The target is the 5'-nucleotidase SurE from unclassified Elusimicrobiota.

Target sequence: MSRILISNDDGIYGIGLNTLIKAIRPLGEVIVVVPDSERSAASHSITLHKPFRVQRMPIELGVKDLIYVYVANGTPSDCVKFGIHQVLKDKKVDLVIGGINNGPNLGEDTIYSGTVAVARQGAMLGVPAFAISVTKDSKPSFLMAAKIAYKIAKKVLKNKLPARVFLNVNVPPNLNHNSSLKVTSLGRRVYGKAIPSGIDPRGNPYYWLAGDVPKGIPEKGTDIEAIKSHFVSVTPLTLDSTCNSFLPELNSWKF

Starting nanobody, numbered sequentially along the chain: QLQLVETGGGLVKPGGSLRLSCVVSGFTLSNFIMAWVRQAPGKELEWVSDIAAFVDDIYYADSVKGRFTISTDNAKNTLYLQMSSLKPEDTAVYYCARVSRSNLGQYDYWGQGTQVTVSS

A model of the two together, with the target as the first chain:
Amino acid sequence: MSRILISNDDGIYGIGLNTLIKAIRPLGEVIVVVPDSERSAASHSITLHKPFRVQRMPIELGVKDLIYVYVANGTPSDCVKFGIHQVLKDKKVDLVIGGINNGPNLGEDTIYSGTVAVARQGAMLGVPAFAISVTKDSKPSFLMAAKIAYKIAKKVLKNKLPARVFLNVNVPPNLNHNSSLKVTSLGRRVYGKAIPSGIDPRGNPYYWLAGDVPKGIPEKGTDIEAIKSHFVSVTPLTLDSTCNSFLPELNSWKF
Amino acid sequence: QLQLVETGGGLVKPGGSLRLSCVVSGFTLSNFIMAWVRQAPGKELEWVSDIAAFVDDIYYADSVKGRFTISTDNAKNTLYLQMSSLKPEDTAVYYCARVSRSNLGQYDYWGQGTQVTVSS
């Protein structure tokens, strides 16, 4: 009936995984495929030229209640592909969920996110999908995000999504009462230009590409503004990055 | 062995209250959507309320909103239905049921039912 694939970029030991499984399991059959190690900032990378390997591991969810999880040596996107094409190859997958991530995926950060890549990969394979993240790494935040994930999952299972559309969801630590969710567009991030450097004990230079923590611009209607205002942010995203409004001008350039 | 056992039914006057209990064994109730379903004499089964306990997702039929409260005690693996402002129309056998995860439109396990009679 309803088959729900869950993956993440934290692997099997992330607090967000167990909480998500518990929240979603009442809605259908849950299949879990996750990386064997943390894959933060993996983006939508895929494995092309090495063997993909997987093992099954049990997780207890309650009294006499056990679920097997697939743990693999690939990226979050690889895990989704394996789940859909191999584990469930003769069965319809109704929903793909990435999460719950232990940090925000806001604005342009979604380009780097393995959590968001889970949802994007689901949409690429023709399956409704969403990614969900907490903005504060805490037990109450994960429990709240689990409730939000359940509500969104019910809606998506009932209503479906347009082809090639997926959702990006961010949950702040302190929600306003009533009307705690906003539909948003992606905001903008401002990344620092500094690349800190040093010399290691061998005399070799090294650099910190992460630099400063990026700032968010809380423009009206964006995910960044919604989080700052203590709302859950739900952003519909597409696979197609074509700037349709610029096509006529570019065509006029007479190459 | 999976069992759902309802208790707490009985005879009550209009405007009265009852609390139904459903003790669940053989599975963890918070892993499922749990429901109360009733059948009045000569009528079809009527969904009353359901709950996904882990996420506190609760729904009621329009006919019982504001009068009935569904809840759980996860430590006792027990589902409850607190009924107040009872009406003769609430007279029915009340069943505790588990929603199938394989087919969310169906129930895969039922209790034996408990009779509620509201009579002036």
């Amino acid at each position: 009936m309803s088959r729900i694939l869950i993956s993440n970029d934290d692997g099997i030991y992330g607090i967000g995984l167990n909480t998500l499984i518990k929240a979603i399991r009442p809605l259908g059959e849950v299949i879990v495929v996750v990386p064997d190690s943390e894959r933060s900032a993996a983006s939508h990378s895929i494995t092309l030229h090495k063997p993909f390997r997987v093992q099954r591991m049990p997780i207890e969810l309650g009294v006499k209640d056990l679920i097997y999880v697939y743990v693999a040596n690939g990226t979050p996107s690889d895990c989704v592909k394996f789940g859909i094409h191999q584990v469930l190859k003769d069965k319809k997958v109704d929903l793909v969920i990435g999460g719950i991530n232990n940090g925000p995926n806001l604005g342009e950060d979604t380009i780097y996110s393995g959590t968001v890549a889970v949802a994007r990969q689901g949409a690429m394979l023709g399956v409704p999908a969403f990614a969900i993240s907490v903005t504060k790494d805490s037990k109450p935040s994960f429990l709240m995000a689990a409730k939000i994930a359940y509500k969104i999952a019910k809606k998506v299972l009932k209503n479906k999504l347009p082809a090639r559309v997926f959702l990006n969801v961010n949950v702040p630590p302190n929600l306003n009462h009533n009307s705690s969710l906003k539909v948003t567009s992606l905001g903008r991030r401002v990344y620092g230009k500094a690349i800190p450097s040093g010399i290691d004990p061998r005399g070799n230079p090294y650099y910190w590409l992460a630099g400063d923590v990026p700032k968010g611009i809380p423009e009206k209607g964006t995910d960044i503004e919604a989080i700052k205002s203590h709302f859950v942010s739900v952003t519909p995203l597409t696979l197609d990055s074509t700037c349709n409004s610029f096509l006529p001008e570019l065509n006029s350039w007479k190459f | 062995q999976l069992q759902l056992v309802e208790t707490g039914g009985g005879l009550v006057k209009p405007g009265g209250s009852l609390r139904l209990s459903c003790v669940v064994s053989g599975f963890t109730l918070s892993n499922f959507i749990m429901a109360w379903v009733r059948q009045a004499p000569g009528k079809e089964l009527e969904w009353v309320s359901d709950i996904a306990a882990f996420v506190d997702d609760i729904y009621y039929a329009d006919s019982v909103k504001g009068r009935f409260t569904i809840s759980t005690d996860n430590a006792k693996n027990t589902l409850y239905l607190q009924m107040s402002s009872l009406k003769p129309e609430d007279t029915a056998v009340y069943y505790c049921a588990r929603v199938s995860r394989s087919n969310l439109g169906q129930y895969d396990y039922w209790g034996q039912g408990t009779q509620v009679t509201v009579s002036s």

All structures and binding outcomes described here are computed predictions, not measurements.

The first step makes the mutation N103Y in the binder's CDR3. The variant is predicted to bind far less strongly than the parent sequence, meaning the best design so far. N103 has no steady contact with the target, yet with tyrosine there the binder cannot be placed reliably. The ring may be too bulky, but the contacts do not explain the loss, and N103 stays.

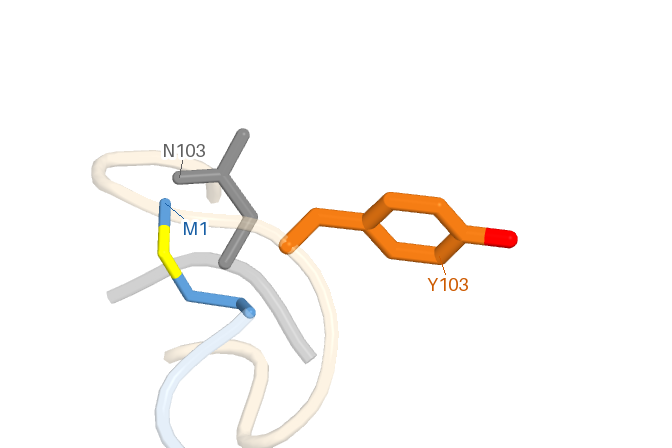
N103Y is laid onto the parent's pose near target M1, with the old side chain gray, the new one orange and the target residue blue. Only one of the repeated predictions is pictured each time, with dashes for its possible hydrogen bonds; only those that persist from model to model count as bonds in the text.

The next step combines F32Y/F54A/Q106S, one mutation in each CDR. Against the parent sequence, it ranks far lower for predicted binding and is set aside. In the parent, binder F54 rests against target T19, K22 and A23, while binder F32 only grazes target P26 and binder Q106 makes no lasting contact. The variant has no dependable binding position. Losing the F54 ring is a plausible cause, though this step cannot separate the three mutations.

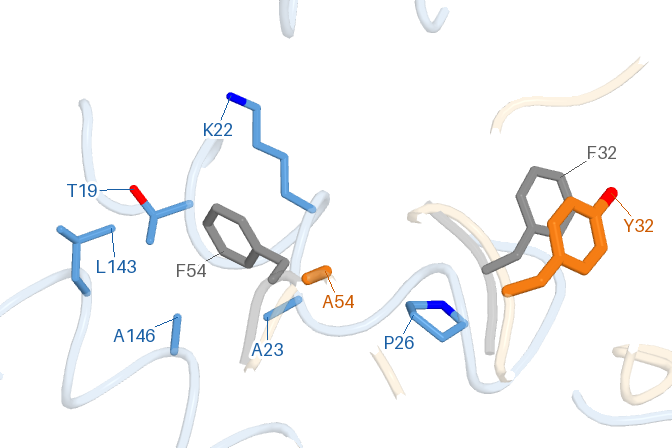
F54A and F32Y are shown with target T19, K22, A23 and P26.

With Y59D in CDR2, the binder is expected to stick to the target better than the parent sequence does. Tyrosine only brushes target K154, whereas aspartate forms a salt bridge with it. Pairing opposite charges probably turns a marginal contact into a useful one. Y59D is carried forward.

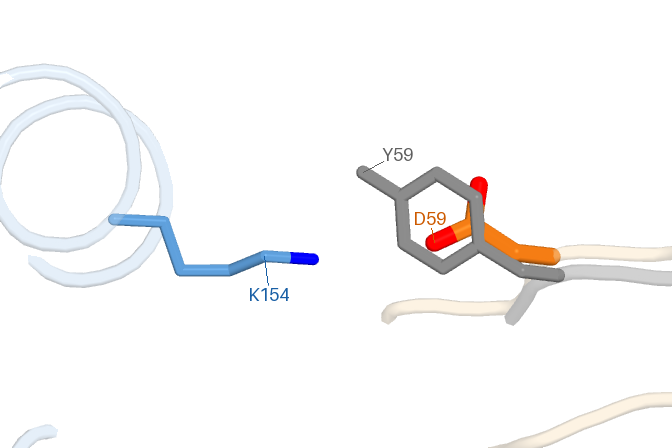
Y59D is shown beside target K154.

The I33M/D57S/L104Y change, again spanning the CDRs, seems to hurt predicted binding badly. In the parent, binder I33 lightly touches target P26, L27 and Y150, and binder L104 lies against target L27. Binder D57 packs against target Y150 and forms a salt bridge with K154. The variant yields no trustworthy complex, so the damage cannot be traced to one mutation, and none is kept.

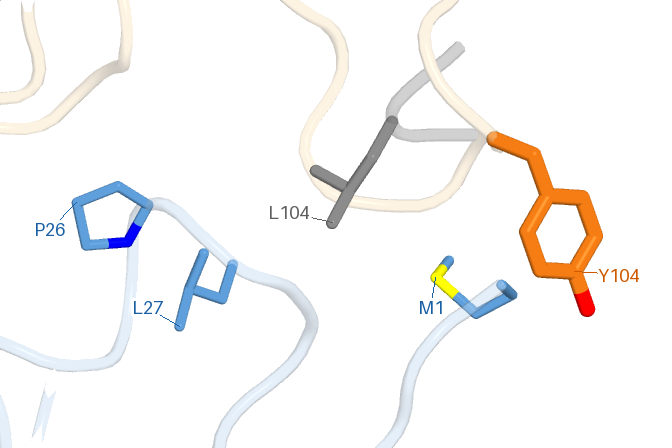
L104Y is overlaid on the parent's pose with target M1, P26 and L27.

For F54G in CDR2, the computed binding call is a large loss. Phenylalanine covers T19, K22 and A23 on a target helix, but glycine has no side chain and keeps no steady contact. The likely cost is the loss of buried nonpolar surface, perhaps along with a floppier loop. F54 stays.

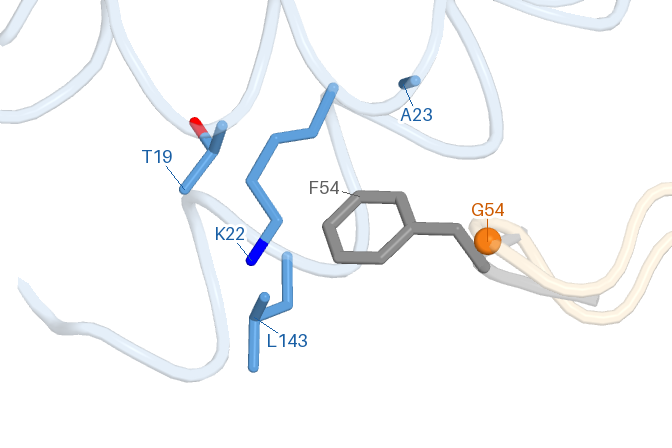
F54G is shown with target T19, K22, A23 and L143.

The L104W variant, altered in CDR3, is predicted to bind much less strongly. Leucine makes a hydrophobic contact with target L27, and with tryptophan no convincing complex emerges. Both side chains are hydrophobic, so size or shape is the more likely problem. The parent sequence retains L104.

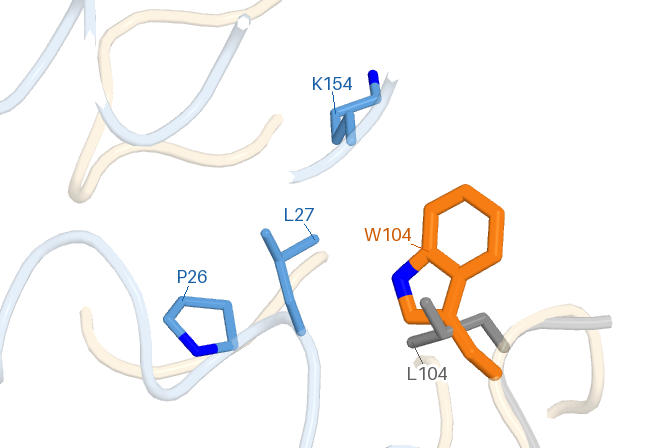
L104W is laid onto the parent's pose beside target P26, L27 and K154.

Benchmarked against the parent sequence, the CDR3 variant G105D ranks higher for modelled binding. Neither glycine nor aspartate touches the target consistently, so direct contacts do not account for the gain. Aspartate might restrict the loop's motion or complement the target's positively charged patch from a distance. G105D joins Y59D in the parent sequence.

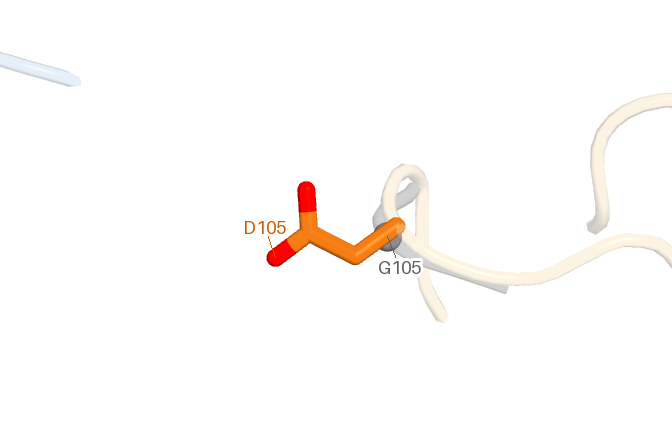
G105D is shown with no target residue close enough to be drawn.

The binder bearing D57L in CDR2 is expected to hold the target far worse than the parent sequence. Aspartate sits against target Y150 and pairs with K154, while the leucine variant finds no reliable placement. Leucine both removes the charge and adds bulk, and either could matter. The mutation is dropped.

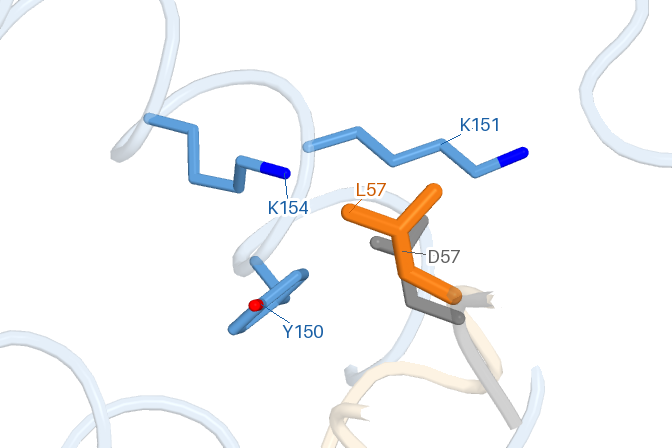
D57L is overlaid on the parent's pose with target Y150, K151 and K154.

The F54V change seems to do little to predicted binding. Where phenylalanine contacts target T19, K22 and A23, valine contacts K22 and P26. Set beside the glycine result, this suggests that position 54 needs some nonpolar packing but not necessarily an aromatic ring. With no gain, the parent sequence keeps F54.

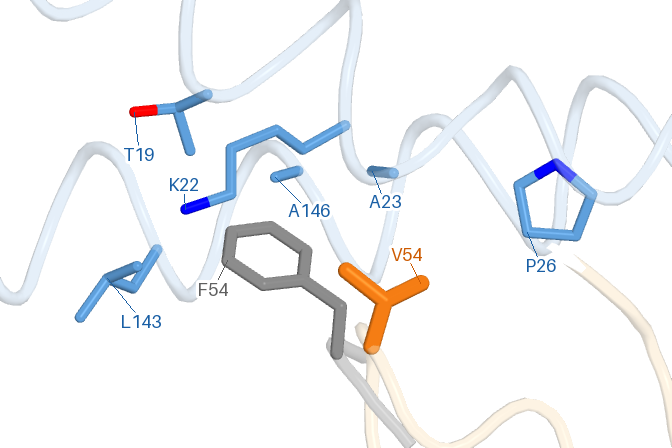
F54V is shown with target T19, K22, A23 and P26.

The computed call for D57K is a heavy loss. The parent's aspartate contacts target Y150 and K154, but the lysine variant cannot be positioned with confidence. A long, positive side chain would lie near target K151 and K154, so both repulsion and crowding are plausible. D57 remains.

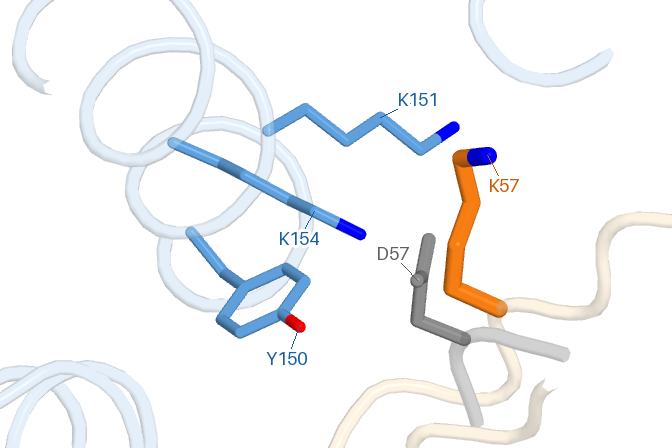
D57K is shown with target Y150, K151 and K154.

The V55W variant, also in CDR2, is modelled as binding far less strongly. Valine nestles among target A23, K147 and Y150, touching two helical stretches at once. The tryptophan variant has no well-defined bound arrangement, probably because its double ring exceeds the space there. V55 is retained.

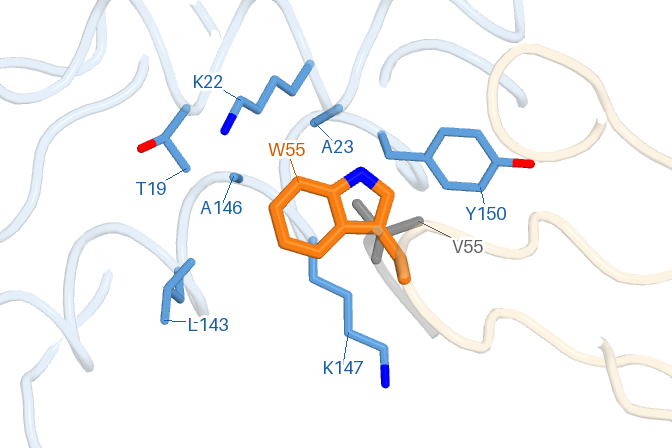
V55W is shown among target residues including A23, A146, K147 and Y150.

Compared with the parent sequence, F54W ranks far lower for predicted binding. Phenylalanine's packing against target T19, K22 and A23 gives way to an uncertain complex. The position appears to have a size window, with glycine too small, tryptophan too large, and valine and phenylalanine both acceptable. The parent is unchanged.

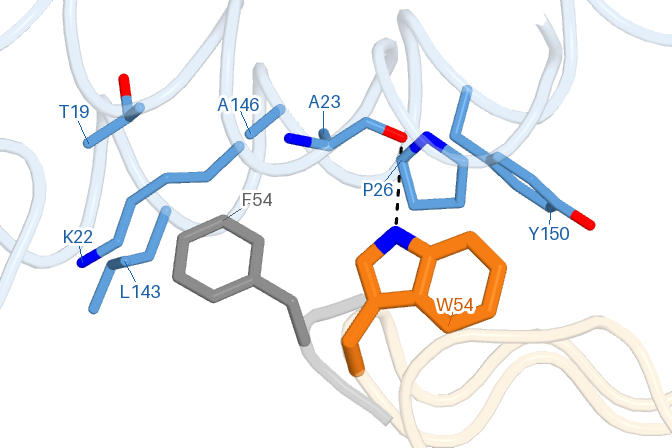
F54W is shown with target T19, K22, A23, P26 and their neighbours.

The binder carrying D57E is predicted to stick much worse than the parent sequence. Glutamate preserves the charge that pairs with target K154, yet the variant has no reliable binding position. Charge alone is therefore not enough. One extra methylene group may spoil the fit beside target Y150, and aspartate is kept.

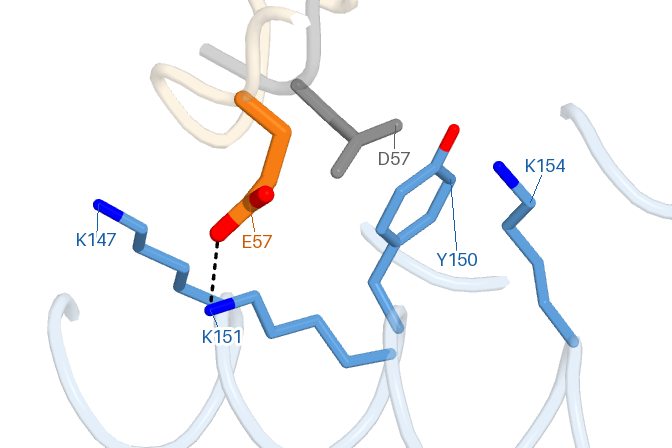
D57E is shown with target K147, Y150, K151 and K154.

The N31D change in CDR1 seems to hurt computed binding. In the current parent, asparagine lies against target R25 and hydrogen-bonds to it. Aspartate keeps the packing and forms a salt bridge with R25, but also brings its negative charge close to target D65. That repulsion may outweigh the new pairing, which is why every nearby charge deserves attention. N31D is not adopted.

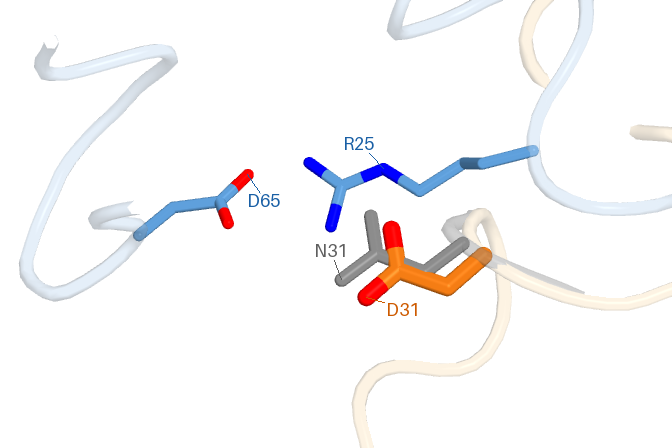
N31D is shown with target R25 and D65.

For N31T/F32R/A52N, across CDR1 and CDR2, the predicted binding call is a gain. Binder T31 still leans on target R25, though without the hydrogen bond, and binder R32 grazes target P26 as phenylalanine does. Binder N52 preserves alanine's contact with target Y150 and adds a hydrogen bond to the backbone of target A23.

Other contacts shift too. Binder I33 now packs against target P26, binder V55 reaches target A146, and binder D57 gains a salt bridge with target K151, while binder R101 loses a hydrogen bond to the backbone of target R25. The binder may be seated more snugly, but no single mutation can take the credit. All three enter the parent sequence.

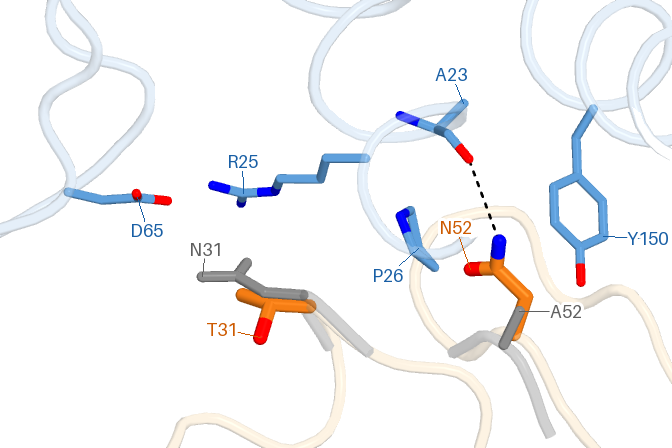
N31T and A52N are shown with target A23, R25, P26, D65 and Y150.

The R32F/V55Y/D57I variant is predicted to bind far less strongly. In the parent, binder R32 skims target P26, and binder V55 fits among target A23, A146, K147 and Y150. Binder D57 packs against target Y150 and K151 and pairs with K151 and K154. No credible complex is found for the variant, which is discarded. Crowding by tyrosine would echo V55W, but the other mutations may contribute.

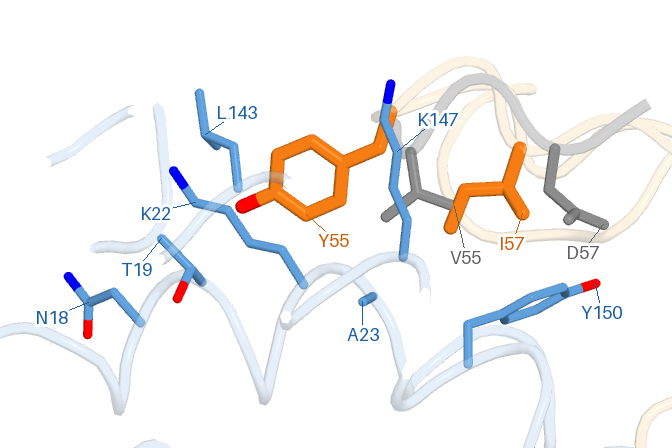
V55Y and D57I are shown with target residues including K22, A23, K147 and Y150.

Measured against the parent sequence in the predictions, R32V/I33N/D57V ranks about equally for binding. Binder V32 remains at the fringe of target P26. Binder N33 trades isoleucine's packing against target P26 and Y150 for a hydrogen bond to Y150. Binder V57 gives up the salt bridges but lies against target K147, Y150 and K151, and the backbone hydrogen bond between binder D56 and target K147 disappears. Compact packing and the new hydrogen bond may offset these losses, so a charge at position 57 appears dispensable in this combination. The parent sequence stands.

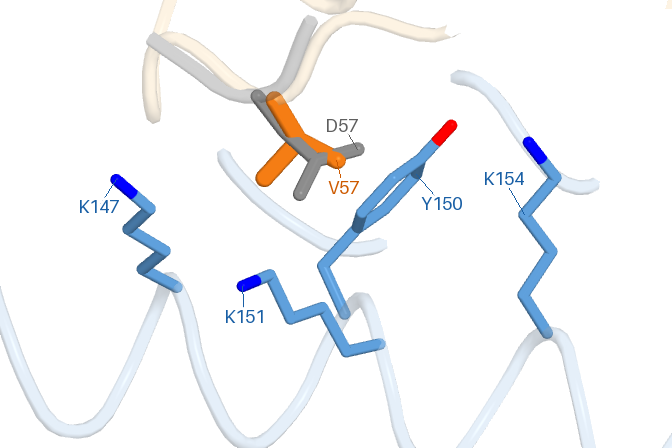
D57V is shown with target K147, Y150, K151 and K154.

The best design overall carries N31T/F32R/A52N/Y59D/G105D. It ranks far above the starting nanobody for predicted binding, and its interface is modelled with confidence.

Final sequence: QLQLVETGGGLVKPGGSLRLSCVVSGFTLSTRIMAWVRQAPGKELEWVSDINAFVDDIDYADSVKGRFTISTDNAKNTLYLQMSSLKPEDTAVYYCARVSRSNLDQYDYWGQGTQVTVSS

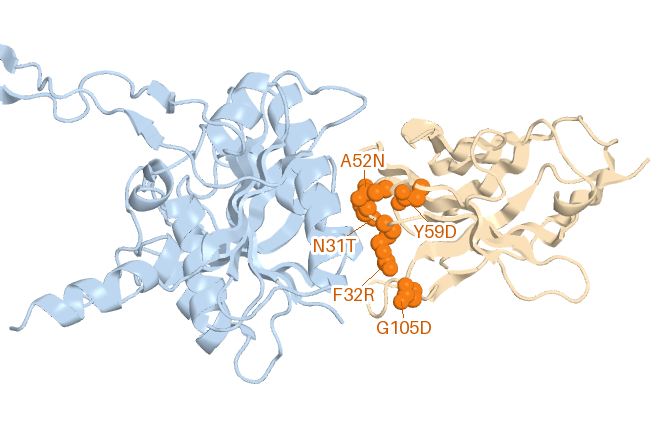
The whole final complex is shown with the target pale blue, the binder pale orange and the side chains that differ from the start as orange spheres.

The predictions favor a binder whose CDR2 fits closely against the target's helical surface, from T19 to L27 and from A146 to K154. Binder position 54 suits a hydrophobic side chain such as phenylalanine or valine, and position 55 a compact one such as valine. Aspartates at 57 and 59 complement the target's lysines, with both reaching K154 and the former also K151. Fit seems to matter at 57 alongside charge, since valine is tolerated there in combination with other mutations.

Around this core, the favored binder rests T31 on target R25, I33 on target P26 and Y150, R101 on target P26, and L104 on target L27. Its N52 hydrogen-bonds to the target backbone, although T31, R32 and N52 are supported only as a set. Aspartate at binder position 105 is preferred despite making no steady contact. The predictions argue against tryptophan at binder positions 54, 55 or 104, tyrosine at 103, glycine at 54, leucine, lysine or glutamate at 57, and aspartate at 31, where target D65 lies close by.